The target was a DUF3806 domain-containing protein from Paenibacillus, possibly a single domain of it. Its binding site was largely helical, bordered by strand and loop residues, and the binder was an antibody Fv. All structures and outcomes described here were computed, and none was measured.

Target sequence: MEDLEIQETINKYCELAISYAQSFNCNLTFEEPSIHIVEEILNHNWNKLMNADEEEKPTDNQIWSMAVVWGTYVGEVMKKSIGEPCKWIFEDGELLLEINKIKANPIIKAYKRIINGPEDSIVSFYDIGCMKLKEYIRTGSW

Starting design: VH: QVQLVQSGAEVKKPGSSVKVSCKASGGSSHYPYLSWVRQAPGQGLEWMGGIDLILRDANYAQKFQGRVTITADESSAYMELSSLRSEDTAVYYCATGYGFLFSPYLDYWGQGTLVTVSS VL: DIQMTQSPSTLSASVGDRVTITCRASQNIGNKLAWYQQKPGKAPNLLIYKASKLQTGVPSRFSGSGSGTEFTLTISSLQPDDLATYYCQQYDSLPTFGQGTKVEVK

Modelled complex:
């Protein structure tokens, strides 16, 4: 899979994220404060999973689809914040962020946020992840 | 456990079209991509194309570009092959596996749908 | 498209024999190769992915090796249940299959 095709797919998922956020009267800007918007949206999904009537509970496929959409958005904001050489890769069917050999999986983190709730905070993942990865780029030490 | 259930066998005349459906049932599935693979009698497997079930974006093998249309709704995926010829007689499978963009390898296969194009 | 070429096309062996099937890719695909078994009248079953990783539930007599352009599937001790056609498939780009190897048990 070519790097350009990977990034084009990420951009399309991000377009879905922007569109869905507009239905919540929120504008996603790819700036770091918008990660808090995503946290609140994922919190809504977690609450629906835990509290809705059985017939209204999201299915596993719906949860996964939301994790893909919001996770790719978070990852793209991370990529923009960290800068080169952070890039998206496609490896064994997974979409991951990579810096040299260090890999992050924002899609799985968004999934865990929906399934497990606030203990798997997406804001915490973003803040700690960016801090560590930027320091790694600066120093060469992981 | 995920099961892929396909629509039933069809007999078609040359020049017509066929649309085969595929529905996932049972188990939990994190498979955002679904593929179509065909196999003519006594022949090998041919990947025809697939679809990202979230984006509803399809990819096609070069051989089938222009004749095949792959779509999906919330419950099912569909493969439509147009301008049928006798060499399109085959079993058509839907299949999926873990992965984005396309499934790298195919864990789950439908039961197959025989399409017969009689001359 | 990446072309996949299997050899042999047909293979006949006795129960207990070691069987080797070869798959060649038209360009370097790293380890992005899967192997499938297909019994008559049934859908294919995934045997191996990532060139050498056994799928859950596949008997340990099956193994895979290779990287780059040359790959092999080995059945260490052929069993009657292994009567099938075997396909390799690359996934470095959009999928393509080898033409298949039919294994017959004597």
């Amino acid at each position: 899979m070519e790097d350009l095709e990977i990034q084009e797919t990420i951009n399309k998922y991000c377009e879905l994220a922007i569109s869905y956020a507009q239905s919540f009267n929120c504008n996603l800007t790819f700036e770091e404060p918008s990660i808090h918007i995503v946290e609140e949206i994922l919190n809504h999904n977690w609450n629906k999973l835990m509290n809705a009537d059985e017939e209204e509970k999201p299915t596993d496929n719906q949860i996964w689809s939301m994790a893909v959409v919001w996770g790719t958005y978070v990852g793209e904001v991370m990529k923009k914040s960290i800068g080169e050489p952070c890039k998206w890769i496609f490896e064994d069917g997974e979409l991951l962020l990579e810096i040299n050999k260090i890999k992050a999986n924002p899609i799985i983190k968004a999934y865990k946020r929906i399934i497990n709730g606030p203990e798997d905070s997406i804001v915490s993942f973003y803040d700690i992840g960016c801090m560590k990865l930027k320091e790694y780029i600066r120093t060469g030490s992981w | 456990q995920v099961q892929l259930v396909q629509s039933g066998a069809e007999v078609k005349k040359p020049g017509s079209s066929v649309k085969v459906s595929c529905k996932a049932s049972g188990g939990s599935s994190h498979y955002p991509y679904l593929s179509w693979v065909r196999q003519a009698p006594g022949q090998g497997l041919e990947w025809m194309g697939g679809i990202d079930l979230i984006l509803r974006d399809a990819n096609y093998a070069q051989k089938f570009q222009g004749r095949v249309t792959i779509t999906a709704d919330e419950s099912s995926a569909y493969m439509e092959l147009s301008s049928l010829r006798s060499e399109d007689t085959a079993v058509y499978y839907c299949a999926t596996g873990y992965g984005f963009l396309f499934s790298p390898y195919l864990d789950y296969w439908g039961q197959g749908t025989l399409v017969t194009v009689s001359s | 498209d990446i072309q996949m070429t299997q050899s042999p096309s047909t293979l006949s062996a006795s129960v207990g024999d070691r069987v080797t099937i070869t798959c060649r890719a038209s360009q370097n695909i790293g380890n992005k190769l899967a192997w499938y078994q297909q019994k008559p009248g049934k859908a294919p079953n995934l045997l191996i992915y990532k060139a050498s990783k056994l799928q859950t539930g596949v008997p340990s007599r099956f193994s895979g090796s290779g990287s780059g352009t040359e790959f092999t599937l080995t059945i260490s001790s052929l069993q009657p249940d292994d009567l099938a056609t075997y396909y390799c498939q690359q996934y470095d780009s959009l999928p393509t299959f080898g033409q298949g190897t039919k294994v017959e048990v004597k």

Numbering runs sequentially along each chain, not by an antibody scheme. Binder residues are marked VH or VL, and unmarked residues belong to the target. Each mutant was compared with the template, the best design up to that point.

## Mutant 1: VH D52S

Serine replaced VH D52, a CDR-H2 residue hydrogen-bonded to Y13. Once this change was introduced, the predicted interaction weakened greatly. No reliable pose emerged; serine may have been too short to reach the tyrosine hydroxyl.

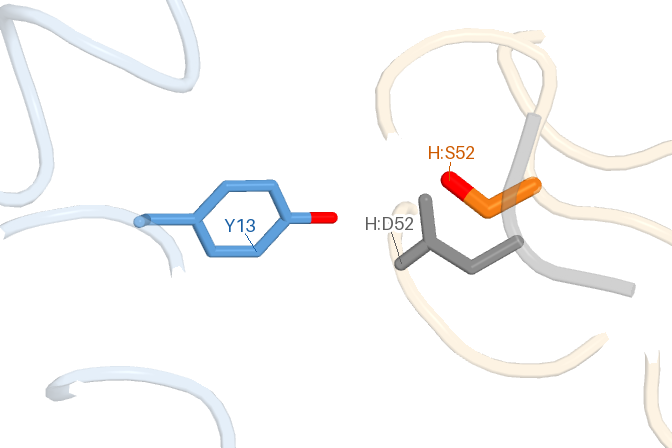
VH D52S beside Y13, with the old side chain in gray, the new in orange and the target in blue. Dashes in these pictures mark polar contacts in a single prediction; the discussion ignores those that don't recur across predictions.

## Mutant 2: VH D52Y

The same partner of Y13 became tyrosine. With VH D52Y in the sequence, computed affinity was far lower, and the pose was uncertain. Since smaller and larger side chains both failed, the site probably favored a compact carboxylate.

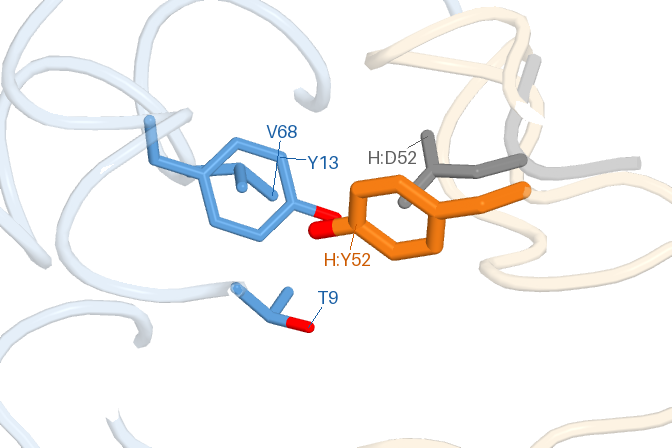
VH D52Y laid onto the template's pose, with T9, Y13 and V68.

## Mutant 3: VH P32M, D57Y and L101G

VH P32 had grazed W64, VH D57 had formed a salt bridge with K12, and VH L101 had rested against M1, T9 and F90. These changes left a much weaker predicted binder that could not be placed reliably. Lost charge pairing and lost hydrophobic packing were both plausible causes.

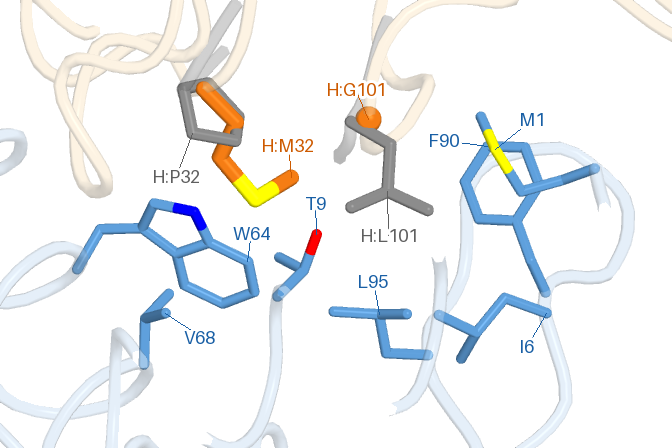
VH L101G and VH P32M laid onto the template's pose, near T9, W64 and F90.

## Mutant 4: VH D57Y

Here only the salt-bridge partner of K12 was changed. In silico, VH D57Y lowered affinity sharply and gave no dependable pose. This change alone thus sufficed for a large loss, probably because tyrosine could not offset the lysine's charge.

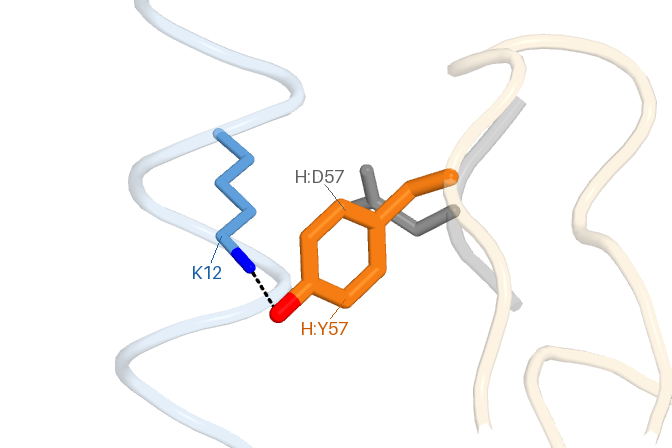
VH D57Y beside K12.

## Mutant 5: VH H30G, D57E and F100V

VH H30 had lain against W64 and Y111, VH D57 had paired with K12, and VH F100 had contacted W64, V68, E94, L95 and I107. The mutant was predicted to bind about as well as the template, which was retained.

VH E57 preserved the salt bridge, supporting the need for an acid. VH G30 only brushed W64, and VH S28 lost its hydrogen bond to D60. VH V100 touched V68 and L95 and made a backbone hydrogen bond with G93, perhaps offsetting the losses.

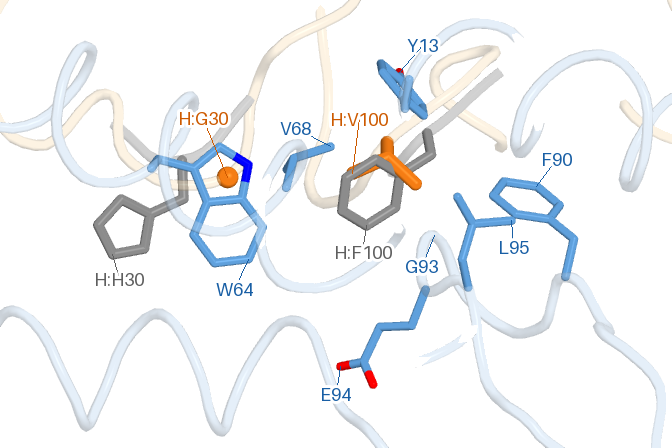
VH F100V and VH H30G near W64, V68, G93 and L95.

## Mutant 6: VH F102N

VH F102, in CDR-H3, had leaned on M1. Once asparagine was introduced, the modelled interaction persisted essentially unaltered, and the change was not kept. VH N102 found no stable partner, while VH F100 lost V68 and VH L101 lost F90. The phenylalanine apparently contributed little overall.

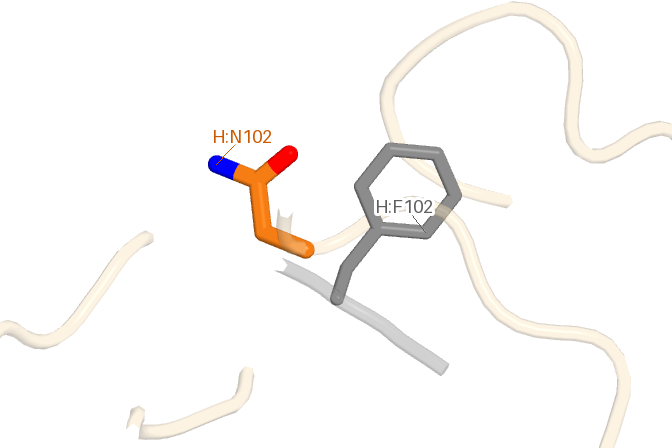
VH F102N, with the template laid onto the new pose and no target residue close enough to draw.

## Mutant 7: VH H30G and L101G

Glycines replaced VH H30, which had touched W64 and Y111, and VH L101, which had touched M1, T9 and F90. With both in the sequence, expected affinity was lower and the pose unresolved. Reduced packing or greater loop flexibility may have been responsible, at either position.

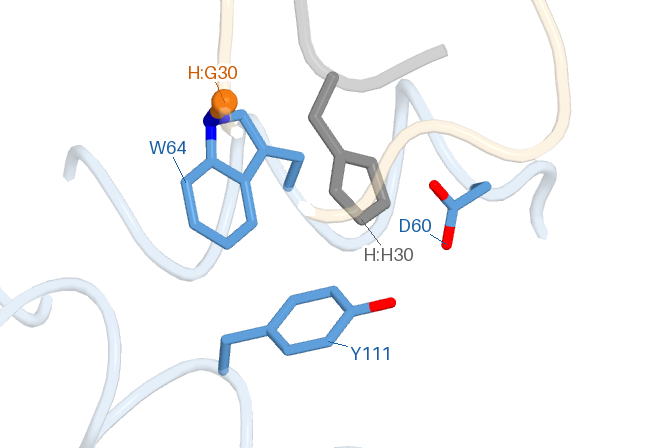
VH H30G with D60, W64 and Y111.

## Mutant 8: VH L101V

The leucine facing M1, T9 and F90 was shortened to valine. This left a weaker binder in the prediction, without a trustworthy pose. Hydrophobicity alone seemed insufficient, suggesting that leucine's reach or shape mattered.

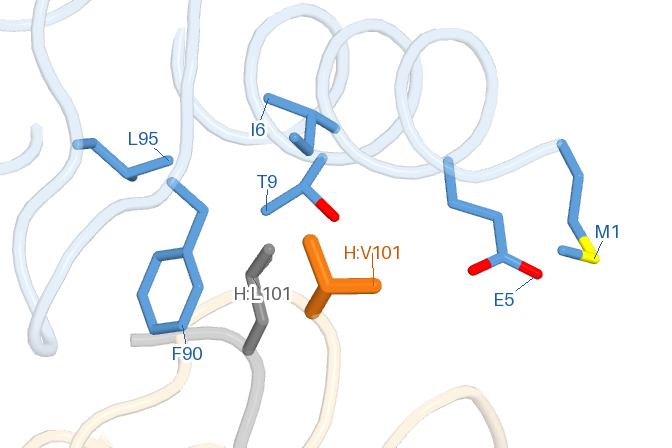
VH L101V near M1, T9 and F90.

## Mutant 9: VH Y98N

VH Y98, in CDR-H3, had lain against G93 and E94. In silico, VH Y98N raised affinity, and the mutant became the template. The asparagine only skimmed D92 and G93, so new contacts did not explain the gain; the ring may have crowded this target loop.

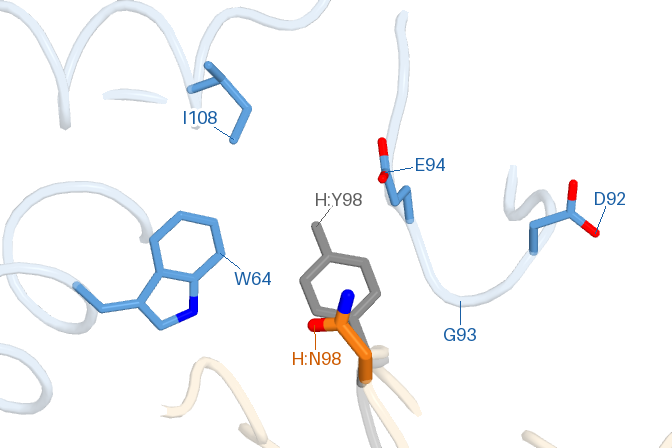
VH Y98N near D92, G93 and E94.

## Mutant 10: VH S28N and D52I

VH S28 had been hydrogen-bonded to D60, and VH D52 to Y13. Binding was predicted to be far looser than the template's, with no reliable pose. Isoleucine's side chain cannot hydrogen-bond, which fitted the earlier losses at VH D52, although VH S28N might have contributed.

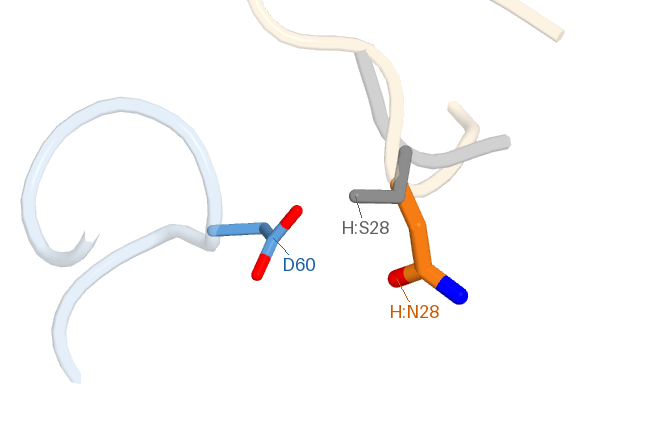
VH S28N beside D60.

## Mutant 11: VH P32L, N98K and S103H

In the template, VH P32 had no stable contact, VH N98 skimmed D92 and G93, and VH S103 grazed M1. Once the three changes were introduced, the predicted interaction strengthened, and all were carried forward.

The pose shifted. VH L32 settled against V68, F90 and L95, VH K98 met G93, and VH H103 brushed E5. VH F100 moved from Y13 and V68 to E5 and I6, VH D52 added packing against Y13, and VH S28 lost its bond to D60. Covering a hydrophobic patch with leucine plausibly helped, but no change was isolated.

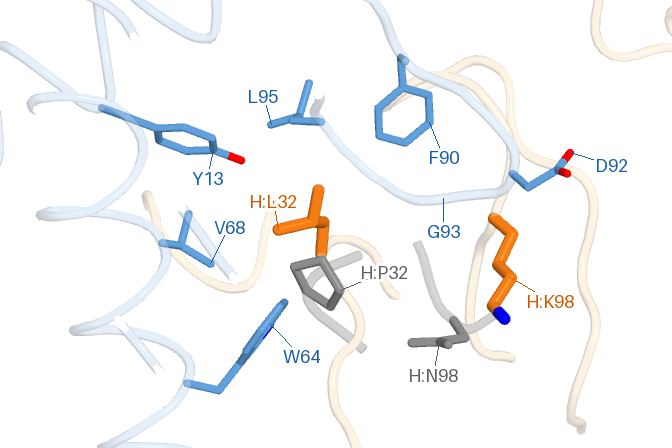
VH P32L and VH N98K near V68, F90, G93 and L95.

## Mutant 12: VH H30G

VH H30, in CDR-H1, now hydrogen-bonded to D60 besides touching W64 and Y111. With glycine in its place, computed affinity was much lower. VH G30 merely grazed W64 and G93, and a new backbone hydrogen bond between VH E74 and N61 did not compensate. The tolerance seen in mutant 5 may have reflected its accompanying changes, or the earlier pose, in which histidine lacked the D60 bond.

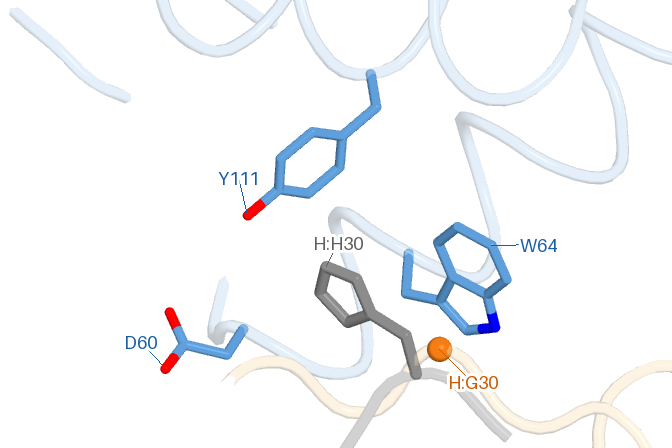
VH H30G beside D60, W64 and Y111.

## Mutant 13: VH I54Y, VH L55I and VL K50S

VH I54 had nestled against Y13, S65 and V68, and VH L55 against K12, Y13 and L16, while VL K50 had formed a salt bridge with D92. The changes left a far weaker predicted binder with an uncertain pose. Tyrosine may have been too bulky for the helical surface, though altered branching or the missing charge could also have mattered.

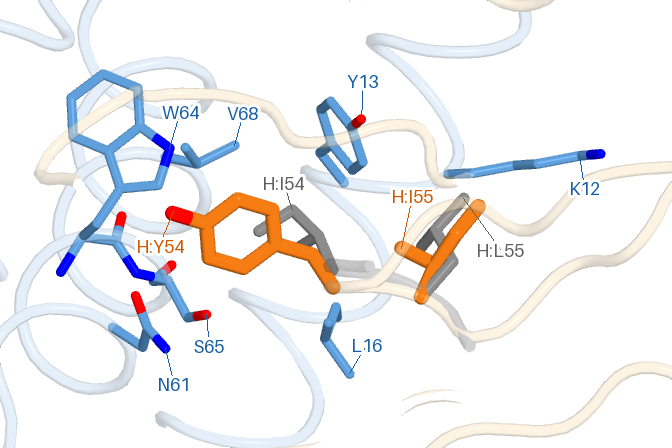
VH I54Y and VH L55I laid onto the template's pose, near Y13, L16, S65 and V68.

## Mutant 14: VH F102Y and VL K32Y

VH F102 by now lacked a stable contact, whereas VL K32 formed a salt bridge with E2. In silico, the pair raised affinity, giving a new template.

VH Y102 hydrogen-bonded to T9, while VL Y32 had no lasting partner. VL K50 lost its salt bridge with D92, and VH F100 lost E5 and I6. The added hydroxyl near T9 was a likely source of the gain, although neither change was tested alone.

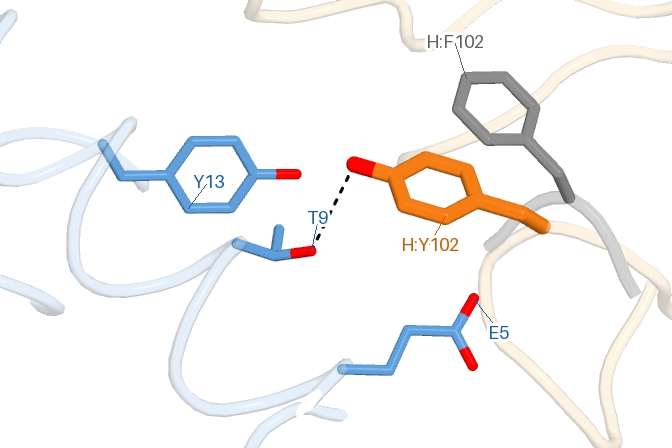
VH F102Y with E5, T9 and Y13.

## Mutant 15: VH L101I

The leucine resting on T9 and F90 was exchanged for its isomer. The mutant was expected to bind far more loosely than the template. VH I101 kept both contacts and VH H103 gained a hydrogen bond to E5, but VH Y102 lost its bond to T9. Isoleucine, like valine, branches close to the backbone and may have distorted CDR-H3.

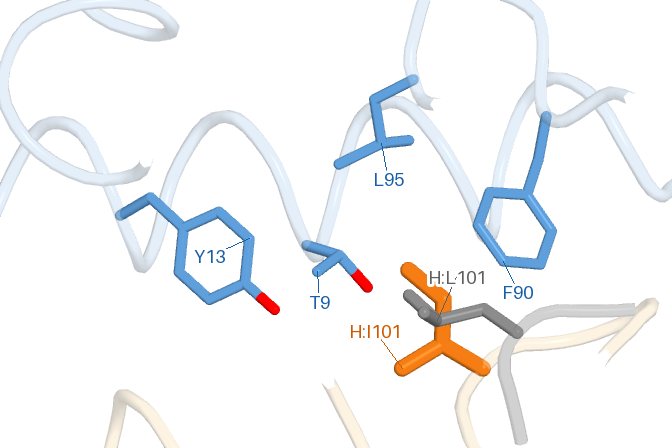
VH L101I with T9, Y13, F90 and L95.

## Mutant 16: VH F100I

VH F100 at this stage rested only against E2. Once isoleucine was introduced, the modelled interaction strengthened, and the change was kept. VH I100 only lightly touched E2, E5 and F90, leaving the gain unexplained by contacts; a smaller residue perhaps suited the shifted pose.

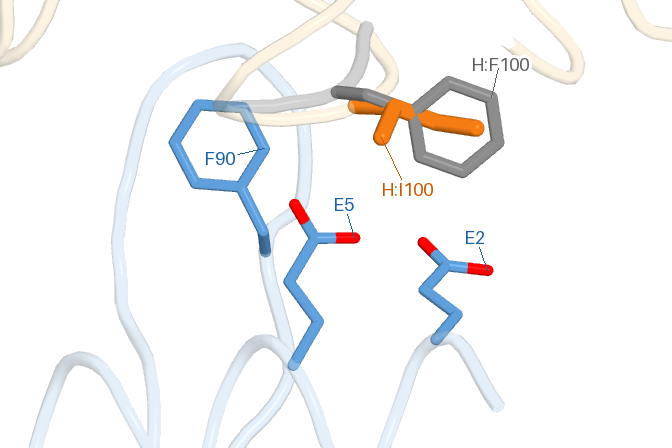
VH F100I with E2, E5 and F90.

## Mutant 17: VH L55I, K98R and H103K

VH L55 had contacted K12, Y13 and L16, VH K98 had acquired a salt bridge with D92, and VH H103 had brushed E5. The changes left a much weaker predicted binder and were discarded.

VH I55 no longer reached L16, VH R98 touched G93 instead of pairing with D92, VH L101 lost F90, and VH Y102 lost its bond to T9. These losses apparently outweighed new salt bridges (VH K103 with E5, VL K53 with D92) and packing of VH I100 against F90, but no single change could be blamed.

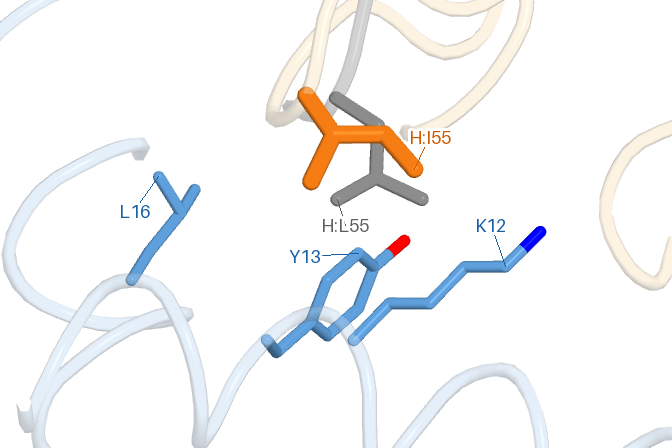
VH L55I with K12, Y13 and L16.

## The resulting design

The best design was mutant 16, which carried VH P32L, Y98K, F100I, F102Y and S103H, together with VL K32Y. It was predicted to bind far better than the starting design, through a confidently modelled interface in which VL Y32 now hydrogen-bonded to E2.

Final design: VH: QVQLVQSGAEVKKPGSSVKVSCKASGGSSHYLYLSWVRQAPGQGLEWMGGIDLILRDANYAQKFQGRVTITADESSAYMELSSLRSEDTAVYYCATGKGILYHPYLDYWGQGTLVTVSS VL: DIQMTQSPSTLSASVGDRVTITCRASQNIGNYLAWYQQKPGKAPNLLIYKASKLQTGVPSRFSGSGSGTEFTLTISSLQPDDLATYYCQQYDSLPTFGQGTKVEVK

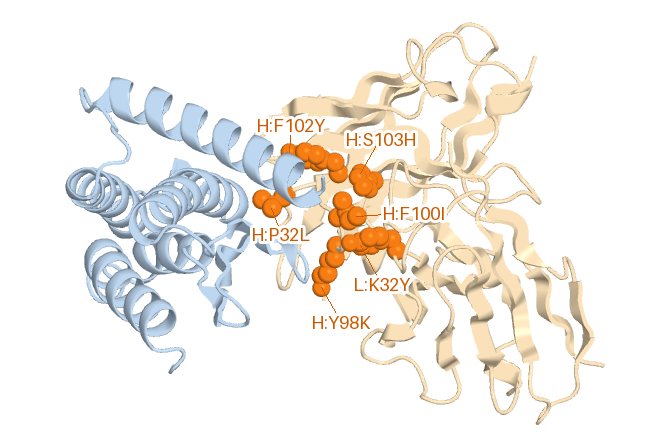
The whole final complex, with the target in pale blue, the binder in pale orange and the changed side chains as orange spheres.

The predictions favored an interface carried mainly by VH. Aliphatic side chains supplied much of the packing: VH L32 on V68 and L95, VH I54 and VH L55 around Y13, and VH L101 on T9 and F90. Matched polar groups accompanied them: VH D52 for Y13, an acid at VH 57 for K12, VH K98 for D92, VH Y102 for T9, and VH H30 for D60, with its ring against W64 and Y111. Support for VH L32, I54, L55, K98 and Y102 came only from contacts and combined changes.

The predictions disfavored replacing VH D52, removing the charge at VH 57, β-branching at VH 101 and, in the later pose, glycine at VH 30. At VH 98 and VH 100, they favored smaller side chains over the original aromatic rings, even at the expense of contacts.